# Mutations in a nanobody directed at a Robiginitalea adhesin domain-containing protein

The target is an adhesin domain-containing protein from Robiginitalea, possibly a single domain of it. The site consists almost entirely of loops, in which acidic residues lie among arginines, prolines and threonines.

Target sequence: MILLGGAGMPGALAQKRVVKTLLEPEIRDIAIDGSQCFAISLETARTDRVTVEASMEGEYQSEVVVQTENAGSTLMIRTGFTPGFDYPNDKLGAHKVLSVRLRVVLPEGQRVRLSAGRCQVEASGSYELLDVHIESGGCRMDHRATTTRVQTFSAPITARIEEGDVSAESRHGKVRVDPIPGGDPSYELKSHLGDIRVHAGR

Starting nanobody (VHH) sequence: EVQLVESGGGLVQAGGSLRLSCAASGSISYVLMQRWYRQAPGKQRELVASITSFGTTYYVDSVKGRFTISRDNAENTLYLQMNSLKPEDTAVYYCWDRRLGGTVKNYWGQGTQVTVSS

Backbone model:
């Protein structure tokens, strides 16, 4: 039950943790570990910096941490909580599930790989590679890329595609693909249970 | 379509200098990244230097302080100034462009030989 009175302060002034870092020129891939995120938005801009905004509603907002780390030629982005943070329990002793909203703004034309669990993913902008794996939630793809790969277990996939070779397959879900003009881009969209819907871009 | 042509390679004594050029021609598209790579006989092609569209540069450790990557946007030409050359710098040098037009495309030059004698 969400109690109106229990939220003594409205969530209208949610704080954000913002990290902005230069994308070093030797970096070839960007990997985003979204395992603690319930929502992730990806977008691109004409910039040489990566901006990562992380937020969580409620009393634990100040505990959210964004970590970026170069591992060889890969920039790793992940979220977590401040050192020493004690995970809260409910009245029955079970750990509460804490979850993060993440917004990532990247330089154009990057190779990006995103992994998450139960998560709503939205992507826009221009990429060399956009590779998304999530279990459940949803994927809304409104981007351009030379190569796109999306794989879900039960999350539906919705994509707006202007041109390219589109491969869409769901083992048990419905697949509807509008006619798409051919072109250089390739799209591979796969799900086990999720519906796949591809709209033409115009 | 972009075509890249390298020039400026050759034979030089150790301690000498060379300046490589990479001229771009064809359809103009937005530059995302430019790089120099090199490949010595029997070795894998390796990154030497990079420059972003904003001028941020990177150099592998073995060339820091000796090589300088730069760009002349008016002439659509990428440069690699190589000073204090060593026999270990002997390789075929390739320029590489990453550009954004309709999609992201990568372009390679044909390469230019650099030979440093001891």
């Amino acid at each position: 039950m969400i109690l109106l009175g229990g939220a003594g302060m409205p969530g209208a002034l949610a704080q954000k943790r913002v990290v902005k870092t230069l994308l070093e020129p030797e970096i070839r891939d960007i990997a985003i570990d979204g395992s603690q995120c319930f929502a992730i938005s990806l977008e691109t801009a004409r910039t040489d910096r990566v901006t990562v905004e992380a937020s969580m509603e409620g009393e634990y907002q100040s505990e959210v941490v964004v970590q970026t780390e170069n591992a060889g030629s890969t920039l790793m982005i992940r979220t977590g909580f401040t050192p020493g943070f004690d995970y809260p329990n409910d009245k029955l002793g079970a750990h509460k599930v804490l979850s993060v909203r993440l917004r990532v703004v990247l330089p154009e034309g990057q190779r990006v790989r995103l992994s998450a669990g139960r998560c709503q993913v939205e992507a826009s902008g221009s990429y060399e590679l956009l590779d998304v794996h999530i279990e459940s939630g949803g994927c809304r793809m409104d981007h351009r890329a030379t190569t796109t790969r999306v794989q879900t277990f039960s999350a539906p996939i919705t994509a707006r595609i202007e041109e390219g070779d589109v491969s869409a397959e769901s083992r048990h879900g419905k697949v509807r693909v509008d006619p798409i003009p051919g072109g250089d881009p390739s799209y591979e969209l796969k799900s086990h249970l999720g519906d796949i819907r591809v709209h033409a871009g115009r | 379509e972009v075509q890249l042509v390298e020039s400026g390679g050759g034979l030089v004594q150790a301690g000498g200098s060379l300046r490589l050029s990479c001229a771009a021609s064809g359809s103009i598209s937005y530059v995302l990244m430019q790089r120099w790579y090199r490949q010595a006989p029997g070795k894998q092609r390796e990154l030497v230097a990079s420059i972003t569209s904003f001028g941020t540069t990177y150099y592998v450790d073995s060339v820091k302080g000796r090589f300088t990557i730069s760009r002349d946007n008016a002439e659509n030409t990428l440069y690699l100034q190589m000073n204090s050359l060593k026999p270990e710098d002997t390789a075929v040098y390739y320029c590489w462009d990453r550009r954004l037009g309709g999609t992201v495309k990568n372009y390679w030059g044909q390469g230019t030989q650099v030979t440093v004698s001891s």

All structures and effects reported here are computed predictions, and real binding may differ. Residues are numbered sequentially along each chain, not by an antibody scheme.

In the starting design, binder residues M33, S50, T52, T56 and Y58 gather around target P25. In CDR1, Y30 rests on target R46 and L32 on target E108. CDR3 reaches target E128 through R98, V104 and N106, and target D184 through K105. This design is the first running best, and all mutations are in the binder.

Variant 1. F54S, in CDR2, decreases predicted affinity. The phenylalanine lies across target R46, T47 and D48, whereas serine makes only a hydrogen bond to D48. A small polar group apparently cannot replace the surface that the ring covers.

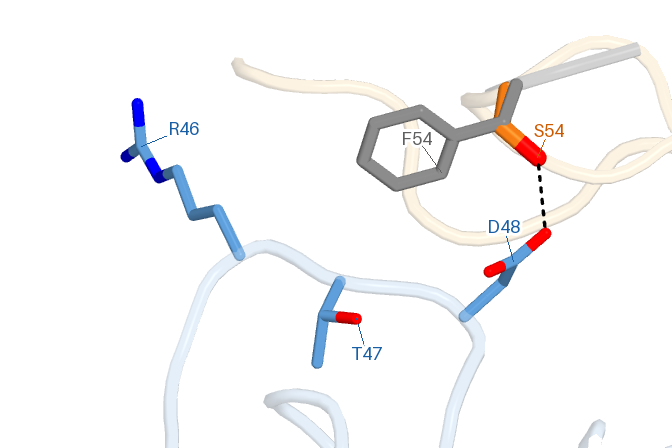
F54S beside target R46, T47 and D48, with the old side chain in gray, the new one in orange and target residues in blue. In every panel, a dashed line is a polar contact in that particular model; some don't hold up in repeat predictions, and the text doesn't count them.

Variant 2. With V104S, in CDR3, predicted affinity decreases sharply. Valine sits against target G109 and E128, and its backbone hydrogen-bonds to target T146. The serine variant has no reliably modelled placement on the target. Serine could in principle make the same backbone bond, which suggests that the branched, nonpolar side chain helps hold this segment in position.

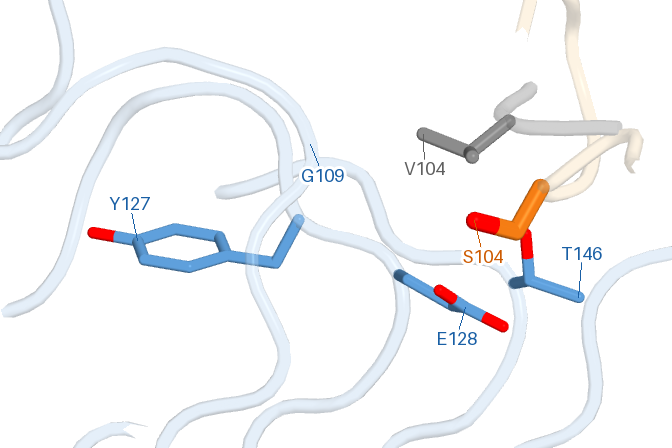
V104S, overlaid on the earlier design's pose, with target G109, Y127, E128 and T146.

Variant 3. T56M, in CDR2, leaves predicted affinity essentially unchanged. Threonine touches target P25, and the longer methionine also reaches L22 and E24. The wider contact brings no evident benefit, perhaps because ordering a flexible side chain has a cost. T56 is retained.

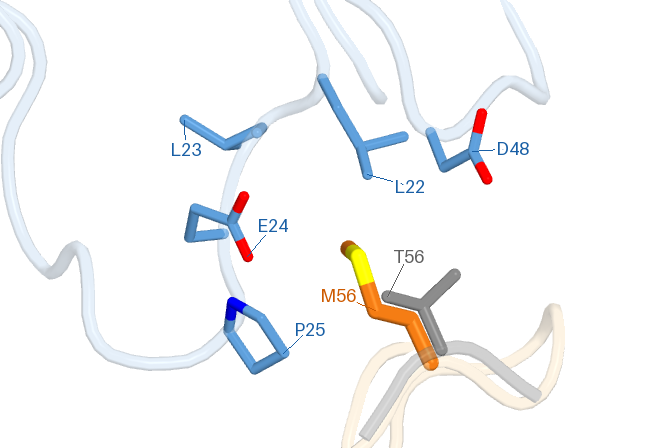
T56M with target L22, L23, E24, P25 and D48.

Variant 4. Combining Y30F in CDR1 with F54Y in CDR2 decreases predicted affinity. Residue 30 loses its hydroxyl but still rests on target R46. Residue 54 keeps its contacts with target R46, T47 and D48 and adds a hydrogen bond to the T47 backbone. These contacts do not explain the decrease, and neither mutation can be singled out.

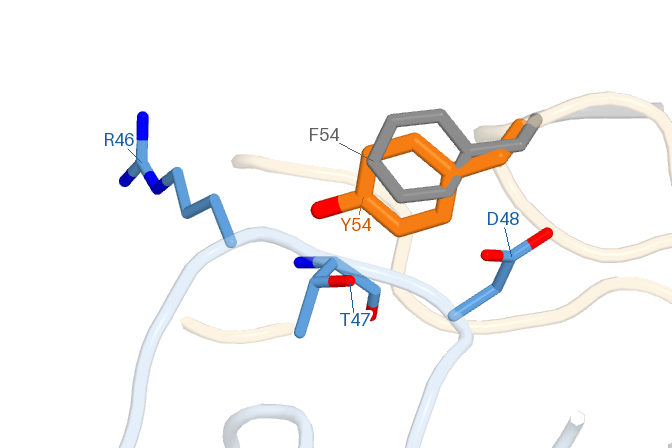
F54Y with target R46, T47 and D48.

Variant 5. Y30T and R98L together cause a large decrease in predicted affinity. The pair removes the CDR1 ring that lies on target R46 and the CDR3 charge that forms a salt bridge with target E128. The resulting complex is too uncertain for new contacts to be assigned, and either loss, or both, could be responsible.

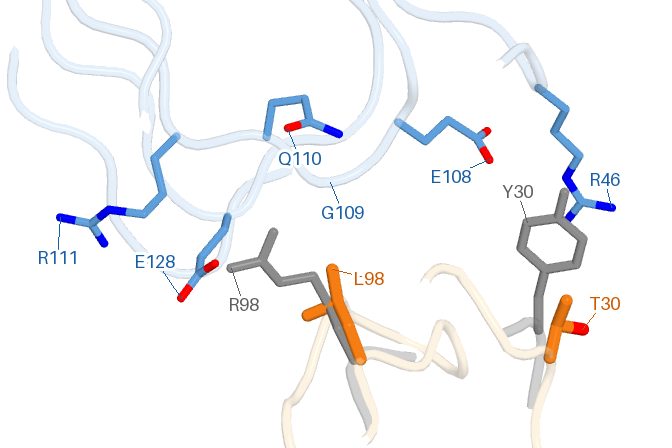
Y30T and R98L, overlaid on the earlier design's pose, with target residues including R46, E108 and E128.

Variant 6. R98Y alone also decreases predicted affinity greatly. Tyrosine can donate a hydrogen bond but cannot replace the salt bridge to target E128, and the nanobody takes up no dependable position. Position 98 may need a positive charge, or may have no room for a rigid ring.

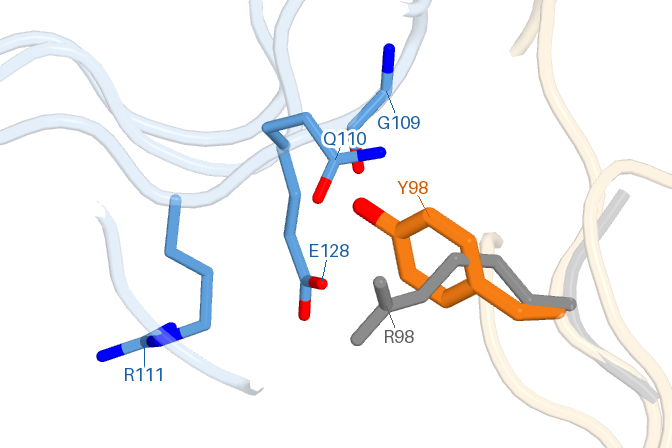
R98Y, overlaid on the earlier design's pose, with target G109, Q110, R111 and E128.

Variant 7. L32H, in CDR1, brings a steep decrease in predicted affinity. Leucine lies against target E108, while the histidine variant cannot be placed with confidence. A flat, polar ring seems a poor substitute for the aliphatic side chain, even next to an acidic residue.

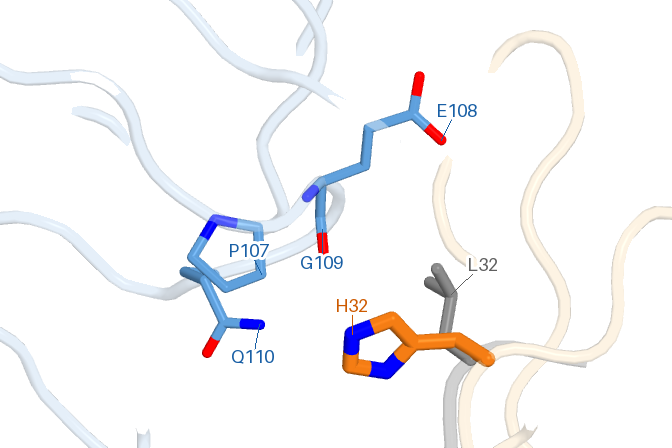
L32H with target P107, E108, G109 and Q110.

Variant 8. For L32R, predicted affinity decreases, though less than with histidine. In place of leucine's packing, arginine forms a salt bridge with target D48 and a hydrogen bond to the backbone of target E108. Binder T52 also gains packing and a hydrogen bond with D48. These largely polar additions may not repay the lost leucine fit and the cost of stripping water from charged groups.

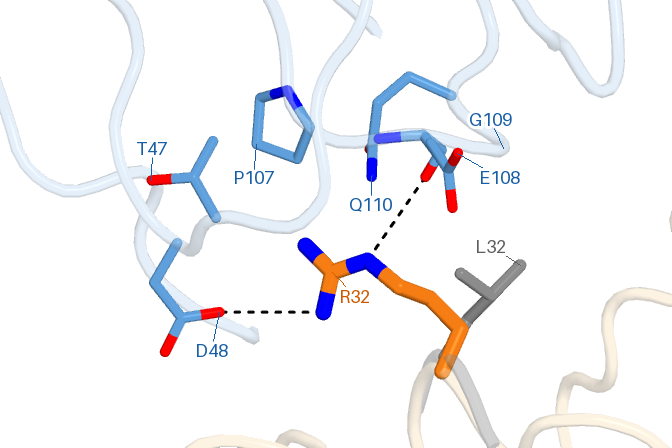
L32R with target T47, D48 and P107 to Q110.

Variant 9. M33F, in CDR1, strongly decreases predicted affinity. Methionine belongs to the cluster around target P25, and with phenylalanine there is no trustworthy model of the interface. Both side chains are hydrophobic, so shape is the likelier problem: methionine can bend into a space that a broad ring may not fit.

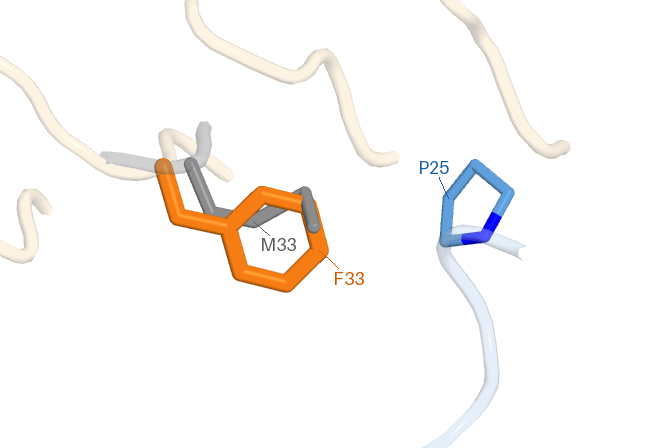
M33F with target P25.

Variant 10. R98K, in CDR3, increases predicted affinity. Lysine preserves the salt bridge with target E128 and adds a hydrogen bond to the backbone of target G109. Read alongside the leucine and tyrosine variants, this suggests that the positive charge matters and that lysine's compact amino group suits the space better than arginine's wide guanidinium. The variant becomes the running best.

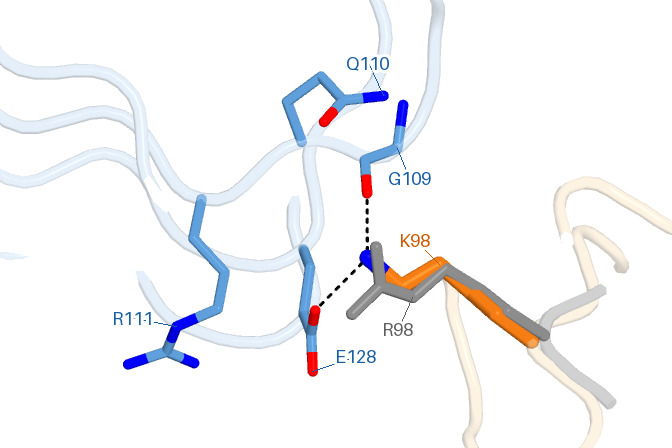
R98K with target G109, Q110, R111 and E128.

Variant 11. Adding V104R to the K98 design decreases predicted affinity by a wide margin. In the running best, valine contacts target G109, Y127 and E128 and keeps its backbone bond to T146. With arginine, the binding arrangement is unresolved, despite the opposite charge on E128. As with serine, the likely cause is the loss of a compact nonpolar fit.

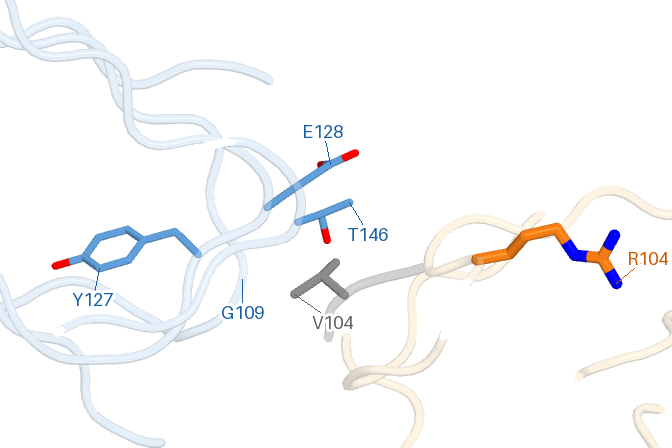
V104R, overlaid on the earlier design's pose, with target G109, Y127, E128 and T146.

Variant 12. Y30L, in CDR1, gives a large decrease in predicted affinity. Tyrosine lies against target R46, and the leucine variant yields no reliable complex. Hydrophobicity alone appears insufficient here, possibly because leucine lacks the reach or the flat face to lie along an arginine.

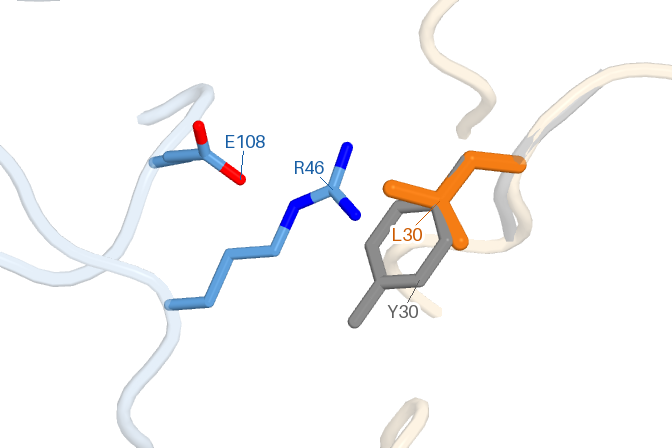
Y30L, overlaid on the earlier design's pose, with target R46 and E108.

Variant 13. With Y30R at the same position, predicted affinity increases. Arginine maintains the packing against target R46 and adds a salt bridge with target E108. This brings two positive charges close together, but the new ion pair plausibly outweighs their repulsion. Like tyrosine, and unlike leucine, arginine offers both length and a planar group. Y30R joins R98K in the running best.

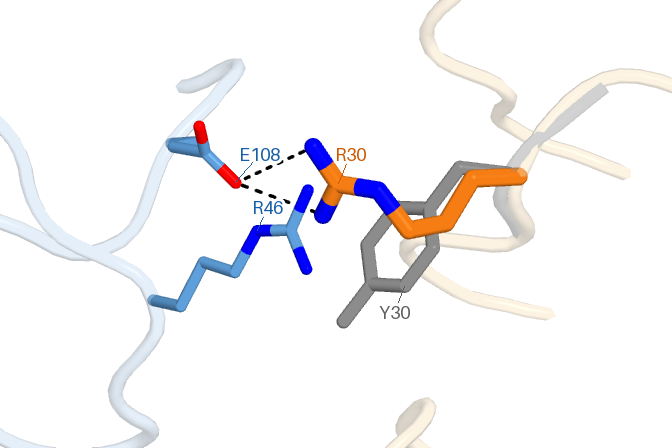
Y30R with target R46 and E108.

Variant 14. The CDR3 pair L100I and T103I increases predicted affinity. L100 rests on target E108 and S126, which I100 only grazes. I103 keeps threonine's contact with target P185 and extends to target T146. The added nonpolar packing at 103 is a possible source of the gain, but the mutations are not tested separately. Both are carried forward into the running best.

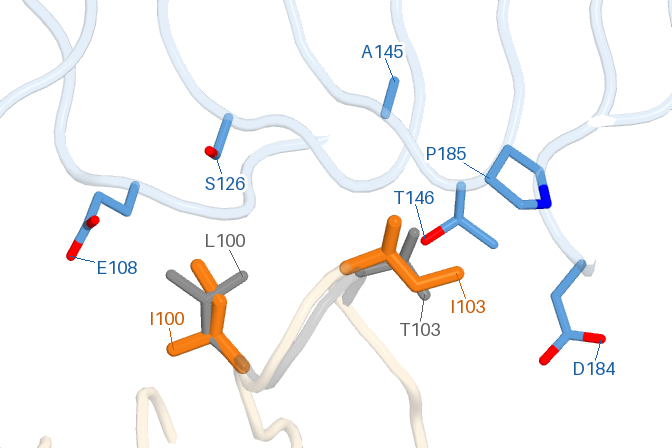
L100I and T103I with target residues including E108, S126, T146 and P185.

Variant 15. When T52D and F54T are introduced together in CDR2, predicted affinity decreases. Residue 52 gives up its contact with target P25 and places a negative charge near target D48. F54 lies on target T47 and D48 in the running best, whereas threonine touches and hydrogen-bonds to D48 alone. Repulsion and reduced packing may both contribute, the latter in line with F54S.

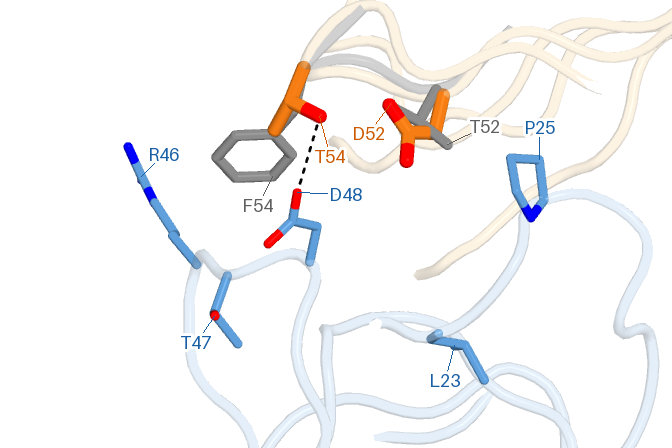
T52D and F54T with target L23, P25, R46, T47 and D48.

Variant 16. L32F, in CDR1, decreases predicted affinity severely. The ring contacts target P107 and Q110 instead of E108. Elsewhere, binder I100 settles against E108, binder I103 loses target T146, and binder R35 is no longer near the like charge of target R28. Such scattered changes suggest that the bulkier residue shifts how the nanobody sits. Histidine, arginine and phenylalanine thus all fall short of leucine.

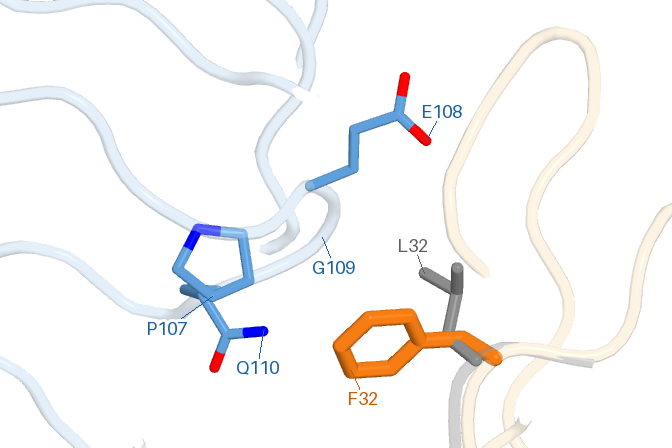
L32F with target P107, E108, G109 and Q110.

Variant 17. M33H in CDR1, paired with T52L in CDR2, decreases predicted affinity. Both positions still touch target P25; histidine adds a hydrogen bond to its backbone, and leucine also reaches target D48. Binder F54 gains a backbone hydrogen bond to D48, while binder R35 loses one to the backbone of target I27. That loss, or the burial of polar groups, may outweigh the gains, but the effects of the two mutations cannot be separated.

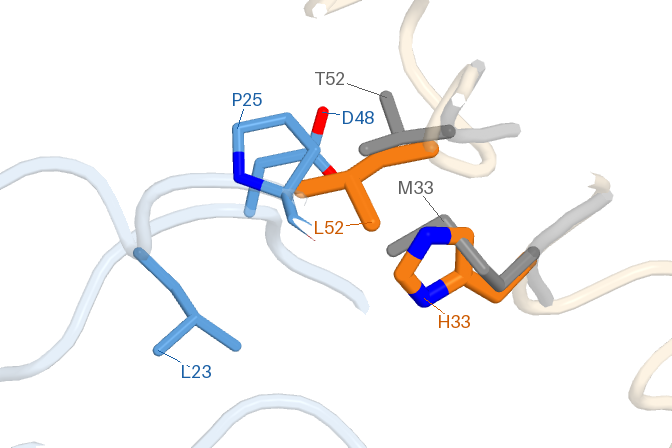
M33H and T52L with target L23, P25 and D48.

Variant 18. After Y58F, in CDR2, predicted affinity stays about level. Either ring lies against target P25 and E26, so the hydroxyl appears dispensable. The running best keeps Y58.

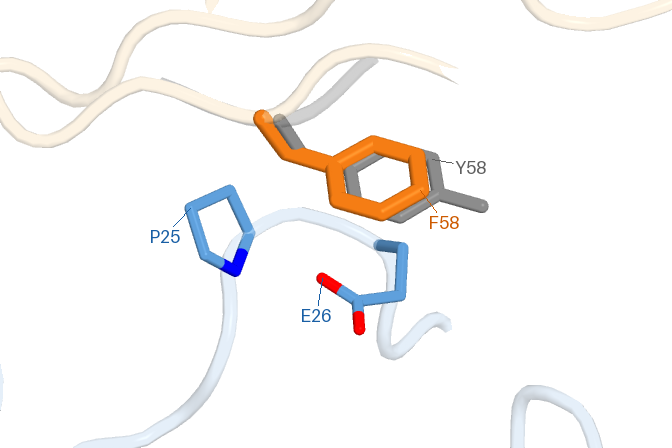
Y58F with target P25 and E26.

The best design overall is variant 14, which carries Y30R, R98K, L100I and T103I. Its predicted affinity is far higher than that of the starting design, and its interface is modelled with confidence.

Final sequence: EVQLVESGGGLVQAGGSLRLSCAASGSISRVLMQRWYRQAPGKQRELVASITSFGTTYYVDSVKGRFTISRDNAENTLYLQMNSLKPEDTAVYYCWDKRIGGIVKNYWGQGTQVTVSS

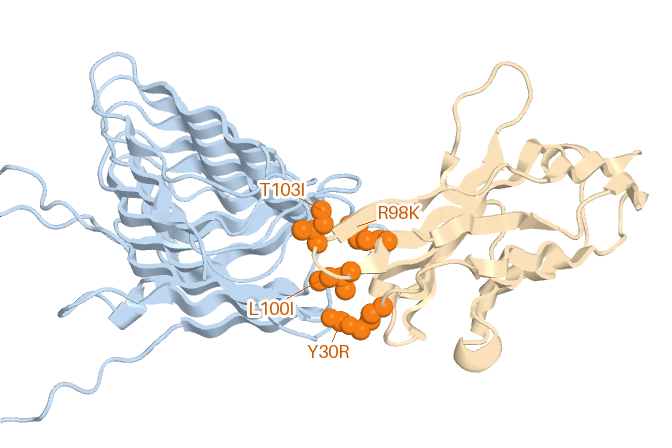
The whole final complex, with the target in pale blue, the binder in pale orange and the side chains that differ from the start as orange spheres.

Against this target, the predictions favor positive charges that reach acidic residues without sacrificing packing. Binder R30 pairs with target E108 while lying on R46, and binder K98 links target E128 with the G109 backbone. Binder K105 and N106, which are not varied, add polar contacts to target D184 and E128, respectively.

The rest of the interface appears to depend largely on shape. The favored binder residues are leucine at 32 against target E108, a compact valine at 104 against target G109, Y127 and E128, and phenylalanine at 54 over target T47 and D48. Isoleucines at 100 and 103 are favored as a pair. Target P25 is well served by the binder's flexible M33, small uncharged T52 and an aromatic ring at 58, while position 56 accepts threonine or methionine.

The predictions argue against uncharged residues at binder position 98, leucine at 30, rings at 32 or 33, and serine or arginine at 104. They also disfavor small polar residues at 54 and, less certainly, an acidic residue near target D48. Extra hydrogen bonds or salt bridges do not by themselves increase predicted affinity; here they accompany a gain only where the position also keeps its original interaction.